# Side-chain swaps in a minibinder against a DUF4440 protein

The target is a DUF4440 domain-containing protein from Pseudomonadota. Its site combines a helix, several strands and neighbouring loops, presenting both charged and hydrophobic side chains.

Target sequence: MESDRDKDVQAIRSLVARQFNSISWREGETPDWAAFERDFLPDAALYASARPLRSQTTGQFIERMSGLVGKTLHSFEETVLGSRIHVFGNVAVAVIACENVENGMETNRNVEMMLLVKDEGVWRIAAQAWDRQDAANPVTSQVWEPEGRSP

Starting binder, 77 residues: MLTMEQRLKYLKEAIEILKKDFSELKDSEDFKEAIREMKKNYEIAAEVVANLGEGSEEKFSKAEKKVRSIDRAYFYG

In silico complex, binder last:
């Protein structure tokens, strides 16, 4: 029988898949911004990779992304390489390794970290932050490998 | 399909929008360096458009990718 924790993990996996699908589009299409925004708390904060840091609201993120659609970014696909989800009652964290394909040809990878809360039976994102892979921080389906783990 | 000239126009717009939206960071050395690098690659892309020939798309795309990579780090990347 599936436990309540297993059901919560599955609900969060579905949320993550829904999120990445909502911001993926083919040329001539637009993202489903209503679906994207629905999974966030109203006051959720987004933190991109650039420094100095400046937080964004979901509205600011949507506005800036919409400004690129059909201009410099005419298609975008974000897919999950792997994830780790930890649930404690009505709070959770998700660590997600993902790959982006921009304009059908440019690939890049990042790790996304979500703080999630369950309220009235529904999981929503309270905060999300991400950073890009680089030489010191390669991104794989394992998200990262602990130092000193070798066969 | 966007022409190389249209893509060049949008690269310039991206730089100007980023400068405007993050104007409170105008004195940050890291932000100033980001803008300088974007402008440098924009100029490379503009030179390609001015001197079209063999290999132009590859050269343009390389510069374009750099501008976009810097820009997206501030919101979706």
């Amino acid at each position: 029988m599936e436990s309540d924790r297993d059901k919560d993990v599955q609900a969060i996996r579905s949320l993550v898949a829904r999120q990445f699908n909502s911001i993926s589009w083919r040329e001539g299409e637009t993202p489903d911004w209503a679906a994207f925004e629905r999974d966030f708390l109203p006051d959720a904060a987004l933190y991109a990779s650039a420094r100095p840091l400046r937080s964004q609201t979901t509205g600011q993120f949507i506005e800036r992304m919409s400004g690129l659609v059909g201009k410099t970014l005419h298609s975008f696909e974000e897919t999950v390489l792997g994830s780790r989800i930890h649930v404690f009652g009505n709070v959770a964290v998700a660590v997600i390794a993902c790959e982006n394909v921009e304009n059908g040809m440019e690939t890049n990878r990042n790790v996304e970290m979500m703080l999630l809360v369950k309220d009235e039976g529904v999981w929503r994102i309270a905060a999300q932050a991400w950073d890009r892979q680089d030489a010191a921080n390669p991104v794989t389906s394992q998200v990262w490998e602990p130092e000193g783990r070798s066969p | 399909m966007l022409t190389m000239e249209q893509r060049l126009k949008y690269l310039k717009e991206a730089i100007e929008i980023l400068k405007k939206d993050f104007s409170e960071l105008k004195d940050s050395e890291d932000f100033k360096e980001a803008i300088r690098e974007m402008k440098k690659n924009y100029e490379i892309a503009a030179e390609v458009v001015a001197n079209l020939g063999e290999g132009s798309e590859e050269k343009f795309s390389k510069a374009e990718k750099k501008v976009r990579s810097i820009d997206r780090a501030y919101f979706y990347g």

All structures and binding effects here come from computation, not measurement. Each mutant is built from, and compared with, the reference, meaning the best design so far. Swaps are always in the binder.

## 1. Positions 10 and 30

Computed for tyrosine 10 to phenylalanine with aspartate 30 to glutamate: essentially unaltered binding. Either ring in helix 1 rests against target Lys71 and Thr72, suggesting that the hydroxyl adds little. Glu30, in helix 2, sits closer to target Arg51 and Pro52. The starting design remains the reference.

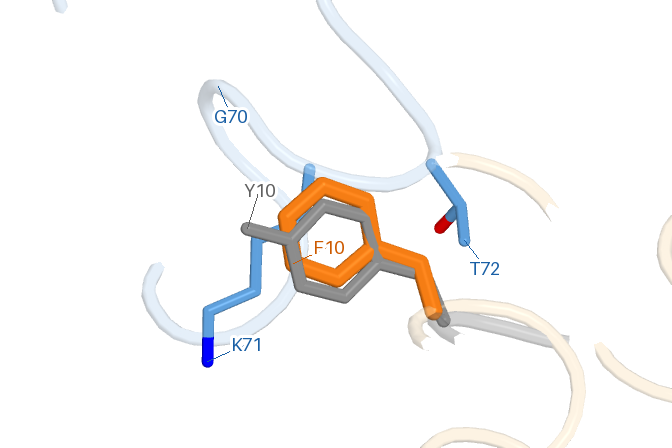
Tyrosine 10 to phenylalanine beside target Lys71 and Thr72, with the old side chain gray, the new orange and target residues blue. Only one of the repeated predictions is pictured each time, with dashes for its possible hydrogen bonds; some don't hold up in repeat predictions, and the text doesn't count them.

## 2. Positions 2, 30 and 75

Against the reference, leucine 2 to arginine, aspartate 30 to glutamate and phenylalanine 75 to tyrosine raise predicted affinity. Leu2, in the N-terminal loop, only leaned on target Lys71. Arginine forms a salt bridge with target Glu27 and hydrogen-bonds to the target backbone at Gly70 and Lys71. Glu30 remains peripheral, while Tyr75 keeps target Arg64 but loses Met65 and Leu68. Arginine's polar contacts are a plausible, though untested, source of the gain. All three swaps carry forward.

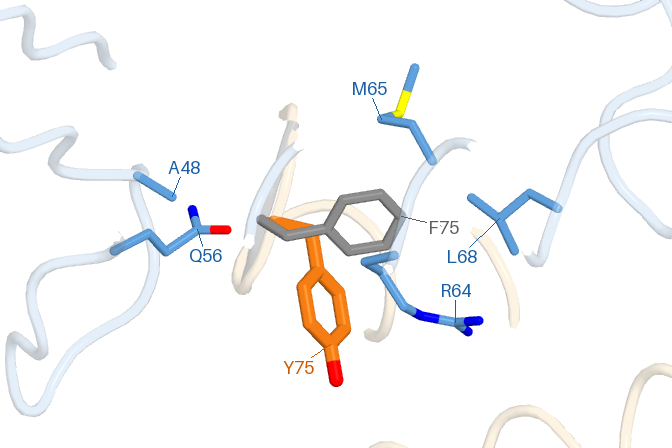
Phenylalanine 75 to tyrosine near target Gln56, Arg64, Met65 and Leu68.

## 3. Positions 2, 10 and 30

Following arginine 2 to leucine, tyrosine 10 to glutamate and glutamate 30 to aspartate, the binder is expected to bind less tightly. Leucine cannot make arginine's polar contacts, and Glu10 only grazes target Lys71 and Thr72, where the ring lay. Either loss could matter; position 30 stays marginal. The reference stands.

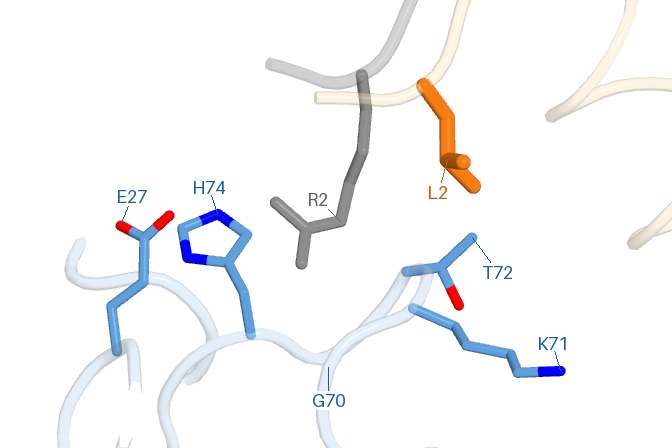
Arginine 2 to leucine near target Glu27, Gly70, Lys71 and His74.

## 4. Positions 28 and 69

Computed for serine 28 to glutamate with serine 69 to tryptophan: tighter binding. Glu28, in a loop, stays against target Pro52 and adds a salt bridge to Arg54. Trp69, in helix 3, keeps the backbone hydrogen bond to target Arg132 and trades serine's side-chain bond for packing. Arginine pairs well with both carboxylates and aromatic rings, so either swap may help. This mutant becomes the reference.

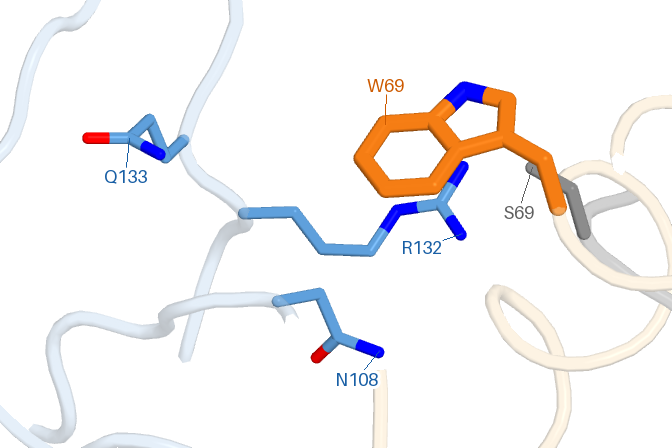
Serine 69 to tryptophan beside target Asn108, Arg132 and Gln133.

## 5. Positions 69, 72 and 73

Relative to the reference, tryptophan 69 to glutamine, arginine 72 to methionine and alanine 73 to histidine sharply lower predicted affinity. In helix 3, Gln69 gives up the hold on target Arg132, and neutral Met72 loses the salt bridge to target Glu102. His73 adds hydrogen bonds to target Ser49, apparently without compensating. None is kept.

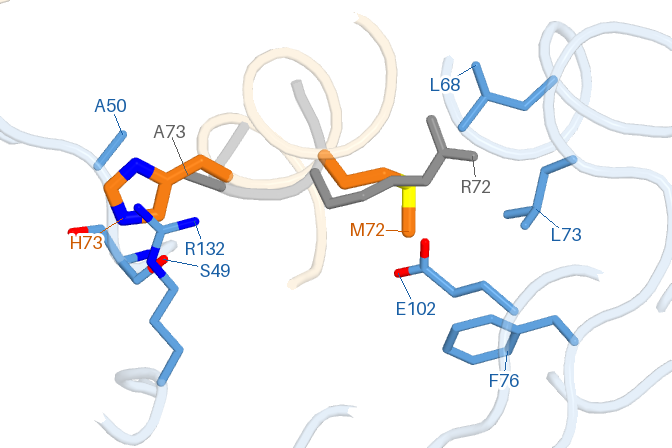
Alanine 73 to histidine and arginine 72 to methionine near target Ser49, Ala50, Glu102 and Arg132.

## 6. Positions 10 and 76

Following tyrosine 10 to isoleucine and tyrosine 76 to alanine, the binder is predicted to hold the target less tightly. Tyr76, in the C-terminal loop, lies among target Met65, Phe76 and Asn100 and hydrogen-bonds to Glu102 and Asn108. Alanine reaches only target Phe76. Emptying this pocket probably costs more than Ile10 losing target Lys71. Both tyrosines stay.

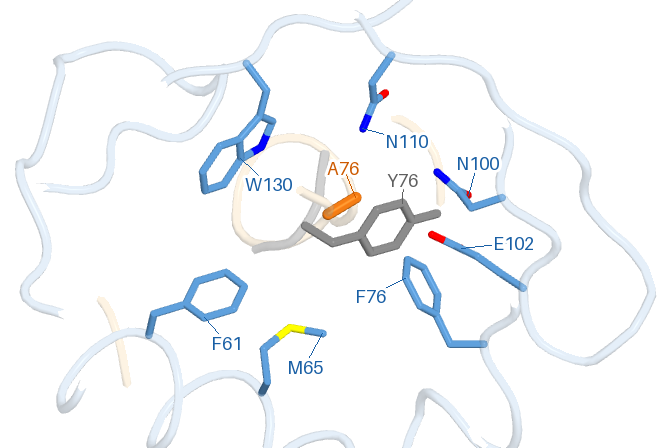
Tyrosine 76 to alanine among target Met65, Phe76, Asn100 and Glu102.

## 7. Positions 69 and 73

Computed for tryptophan 69 to tyrosine with alanine 73 to threonine: weaker binding. Tyr69 still lies against target Arg132, but a side-chain hydrogen bond replaces the backbone one. Thr73 preserves the backbone pairing with target Ser49 and Ala50. The contacts offer no clear cause, though a branched threonine may fit this helix poorly. The reference is unchanged.

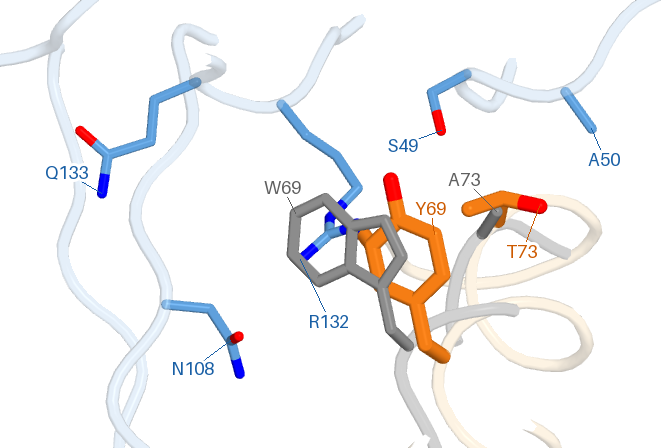
Alanine 73 to threonine and tryptophan 69 to tyrosine near target Ser49, Ala50 and Arg132.

## 8. Positions 75 and 76

With the reference as baseline, tyrosine 75 to phenylalanine and tyrosine 76 to glutamine greatly reduce modelled affinity. Phe75 shifts from target Arg64 toward Met65 and Leu73. Gln76 hydrogen-bonds to target Asn100 and Asn110 but loses the ring's packing. Together with the alanine mutant, this suggests that the pocket needs aromatic bulk. Both swaps are dropped.

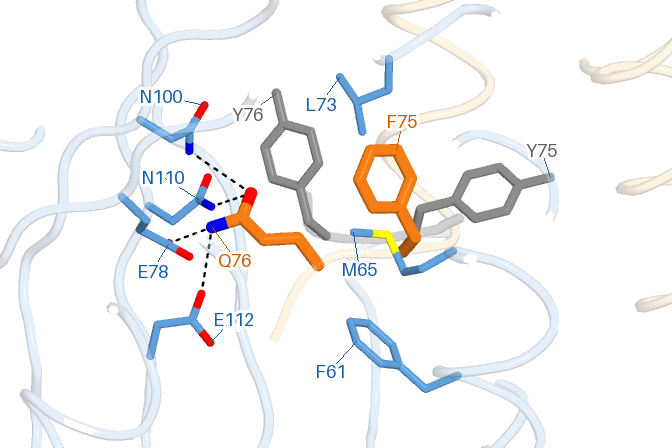
Tyrosine 76 to glutamine and tyrosine 75 to phenylalanine near target Met65, Leu73, Asn100 and Asn110.

## 9. Positions 17 and 73

After isoleucine 17 to valine and alanine 73 to arginine, the binder is expected to bind more weakly. Shortening residue 17 removes helix 1's light touch on target Gly67, Leu68 and Lys71. Arg73 gains a salt bridge to target Asp131 but puts positive charge beside Arg132, which may offset it. The reference holds.

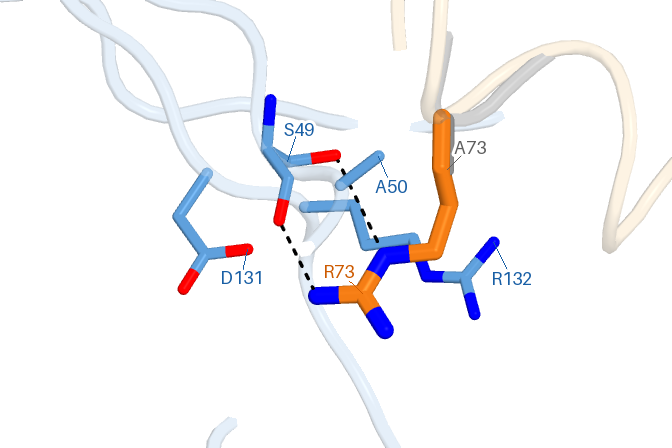
Alanine 73 to arginine near target Ser49, Ala50, Asp131 and Arg132.

## 10. Positions 21, 72 and 73

Computed for aspartate 21 to glutamate, arginine 72 to glutamine and alanine 73 to serine: much weaker binding. Glu21, in helix 1, forms a salt bridge with target Arg64, and Ser73 retains the backbone pairing. Gln72, however, reduces the salt bridge with target Glu102 to a hydrogen bond and lets go of target Thr72 and Leu73. As with methionine, lost charge is a likely contributor. Nothing carries forward.

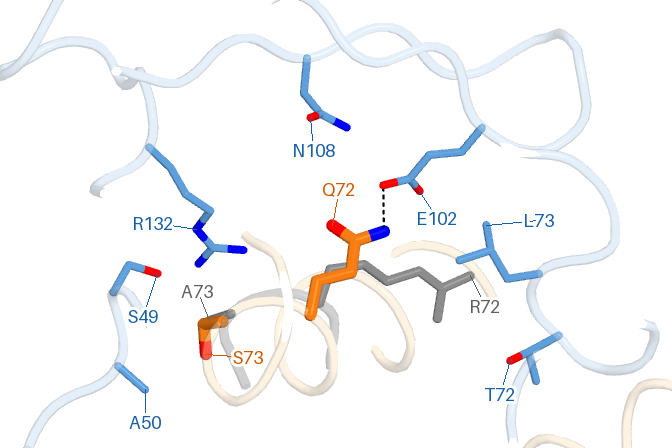
Alanine 73 to serine and arginine 72 to glutamine near target Ser49, Ala50, Thr72 and Glu102.

## 11. Positions 21, 24 and 25

Against the reference, aspartate 21 to threonine, glutamate 24 to aspartate and leucine 25 to serine lower predicted affinity. Target Arg64 loses both its hydrogen bond to the residue 21 backbone and its salt bridge with loop residue 24, perhaps because aspartate is too short. Ser25 replaces leucine's packing against target Arg54 with a hydrogen bond. The mutant is set aside.

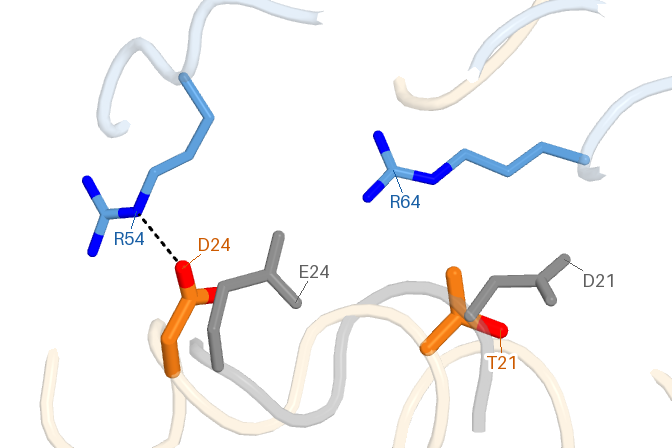
Glutamate 24 to aspartate and aspartate 21 to threonine beside target Arg54 and Arg64.

## 12. Positions 22 and 77

Following phenylalanine 22 to lysine and glycine 77 to serine, the binder is modelled to bind far less tightly. Loop residue Phe22 rested against target Gln56 and Arg64; lysine finds no lasting partner. The terminal Gly77 hydrogen-bonds through its backbone to target Ser49 and Trp130. Serine loses these bonds, possibly for lack of room. Neither swap is retained.

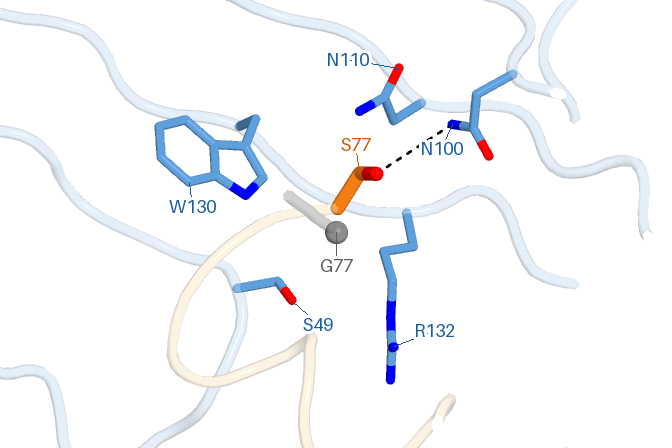
Glycine 77 to serine near target Ser49, Asn110, Trp130 and Arg132.

## 13. Positions 10 and 61

Computed for tyrosine 10 to aspartate with serine 61 to arginine: stronger binding. Asp10 leaves target Lys71, stays against Thr72 and hydrogen-bonds to His74. Arg61, at a previously idle position in helix 3, forms a salt bridge with target Glu106, which the binder's Lys65 relinquishes. Either new pairing could explain the gain. This is the new reference.

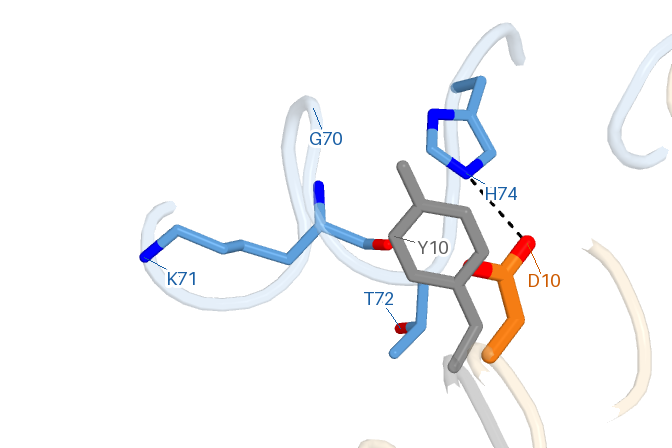
Tyrosine 10 to aspartate near target Lys71, Thr72 and His74.

## 14. Positions 30 and 68

With that baseline, glutamate 30 to glutamine and arginine 68 to histidine reduce expected affinity. Gln30 sits against target Arg51 and Pro52 just as glutamate did. In helix 3, the shorter, mostly neutral His68 loses the salt bridge to target Glu102 and the hydrogen bond to target Thr72's backbone, making it the likelier cause. The reference stays.

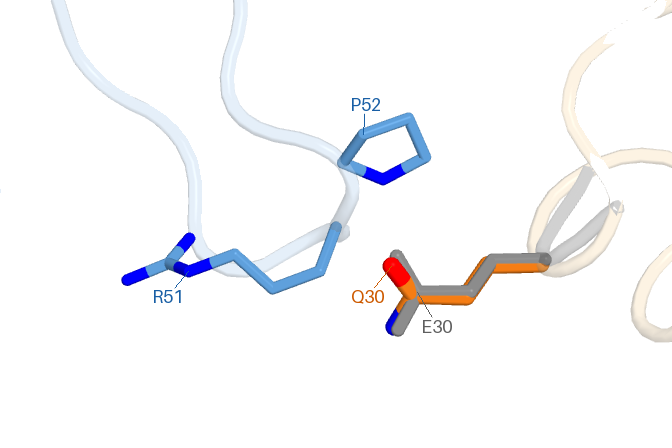
Glutamate 30 to glutamine beside target Arg51 and Pro52.

## 15. Positions 1 and 68

Following methionine 1 to alanine and arginine 68 to histidine, the binder is predicted to bind much less tightly. Neither version of residue 1 engages the target. His68 again forfeits the salt bridge, and binder Arg2 and Asp10 also release target His74. Two setbacks with histidine point toward arginine at 68, although neither isolates it. Both swaps are discarded.

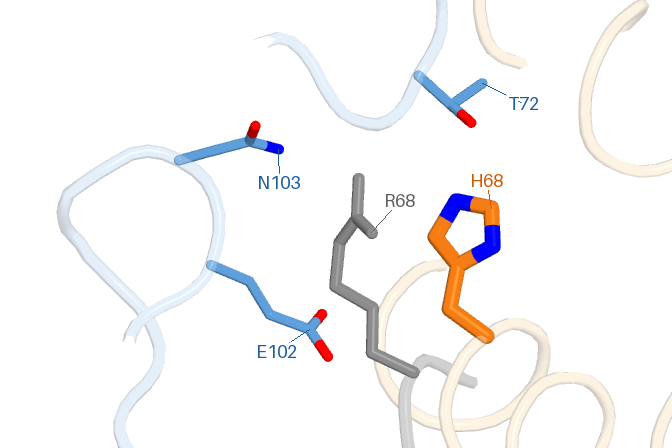
Arginine 68 to histidine near target Thr72, Glu102 and Asn103.

## 16. Positions 10 and 31

Computed for aspartate 10 to asparagine with phenylalanine 31 to tryptophan: far weaker binding. Asn10 loses target Thr72 and His74 and touches Lys71 instead. Either ring at 31 only brushes target Pro52, though tryptophan could disturb packing around helix 2. The contacts do not fully explain so large a drop. The reference is retained.

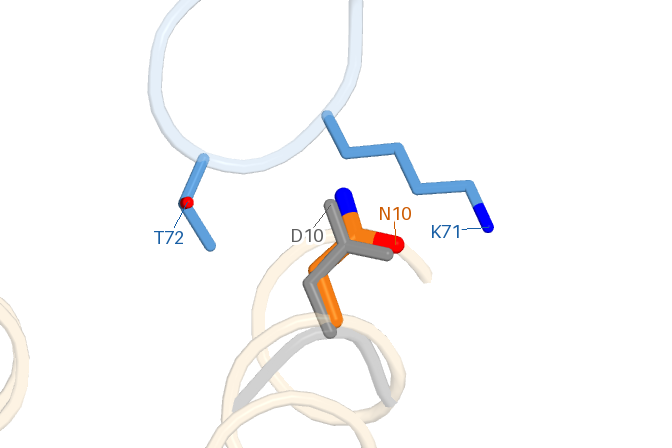
Aspartate 10 to asparagine near target Lys71 and Thr72, with the old binder laid onto the new pose.

## The resulting design

Mutant 13 is the best overall, with a confidently modelled interface and far better predicted binding than the start. It carries Arg2, Asp10, Glu28, Glu30, Arg61, Trp69 and Tyr75.

Final sequence: MRTMEQRLKDLKEAIEILKKDFSELKDEEEFKEAIREMKKNYEIAAEVVANLGEGSEEKFRKAEKKVRWIDRAYYYG

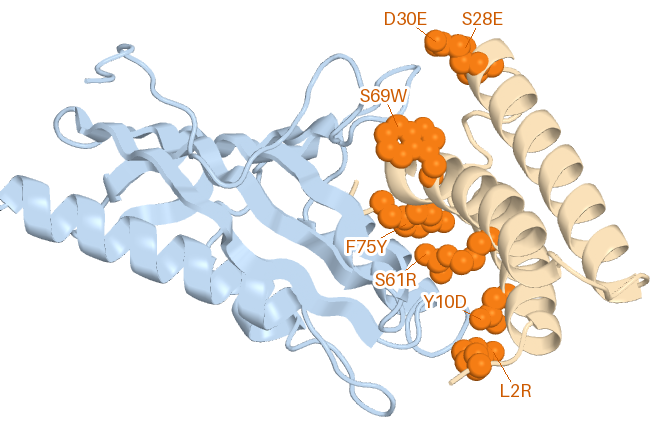
The whole final complex, with the target pale blue, the binder pale orange and side chains that differ from the start as orange spheres.

## What this target wants

Because every mutant combines swaps, individual preferences are inferences. The predictions favor a binder anchored by its C-terminal end: tyrosine at 76 to fill the pocket, alanine at 73 and glycine at 77 for backbone bonds to the target's Ser49 loop, and tryptophan at 69 against target Arg132. An aromatic ring at 75 covers the target helix.

Around that anchor, they favor complementary charge. Arginines at 61, 68 and 72 meet target Glu106 and Glu102, while glutamates at 24 and 28 meet target Arg64 and Arg54, supported by hydrophobic Phe22 and Leu25. Arginine at 2 and aspartate at 10 hydrogen-bond to target His74.

The predictions argue against removing the ring at 76, neutralizing 68 or 72, or enlarging 73 or 77, even when the replacement makes new contacts.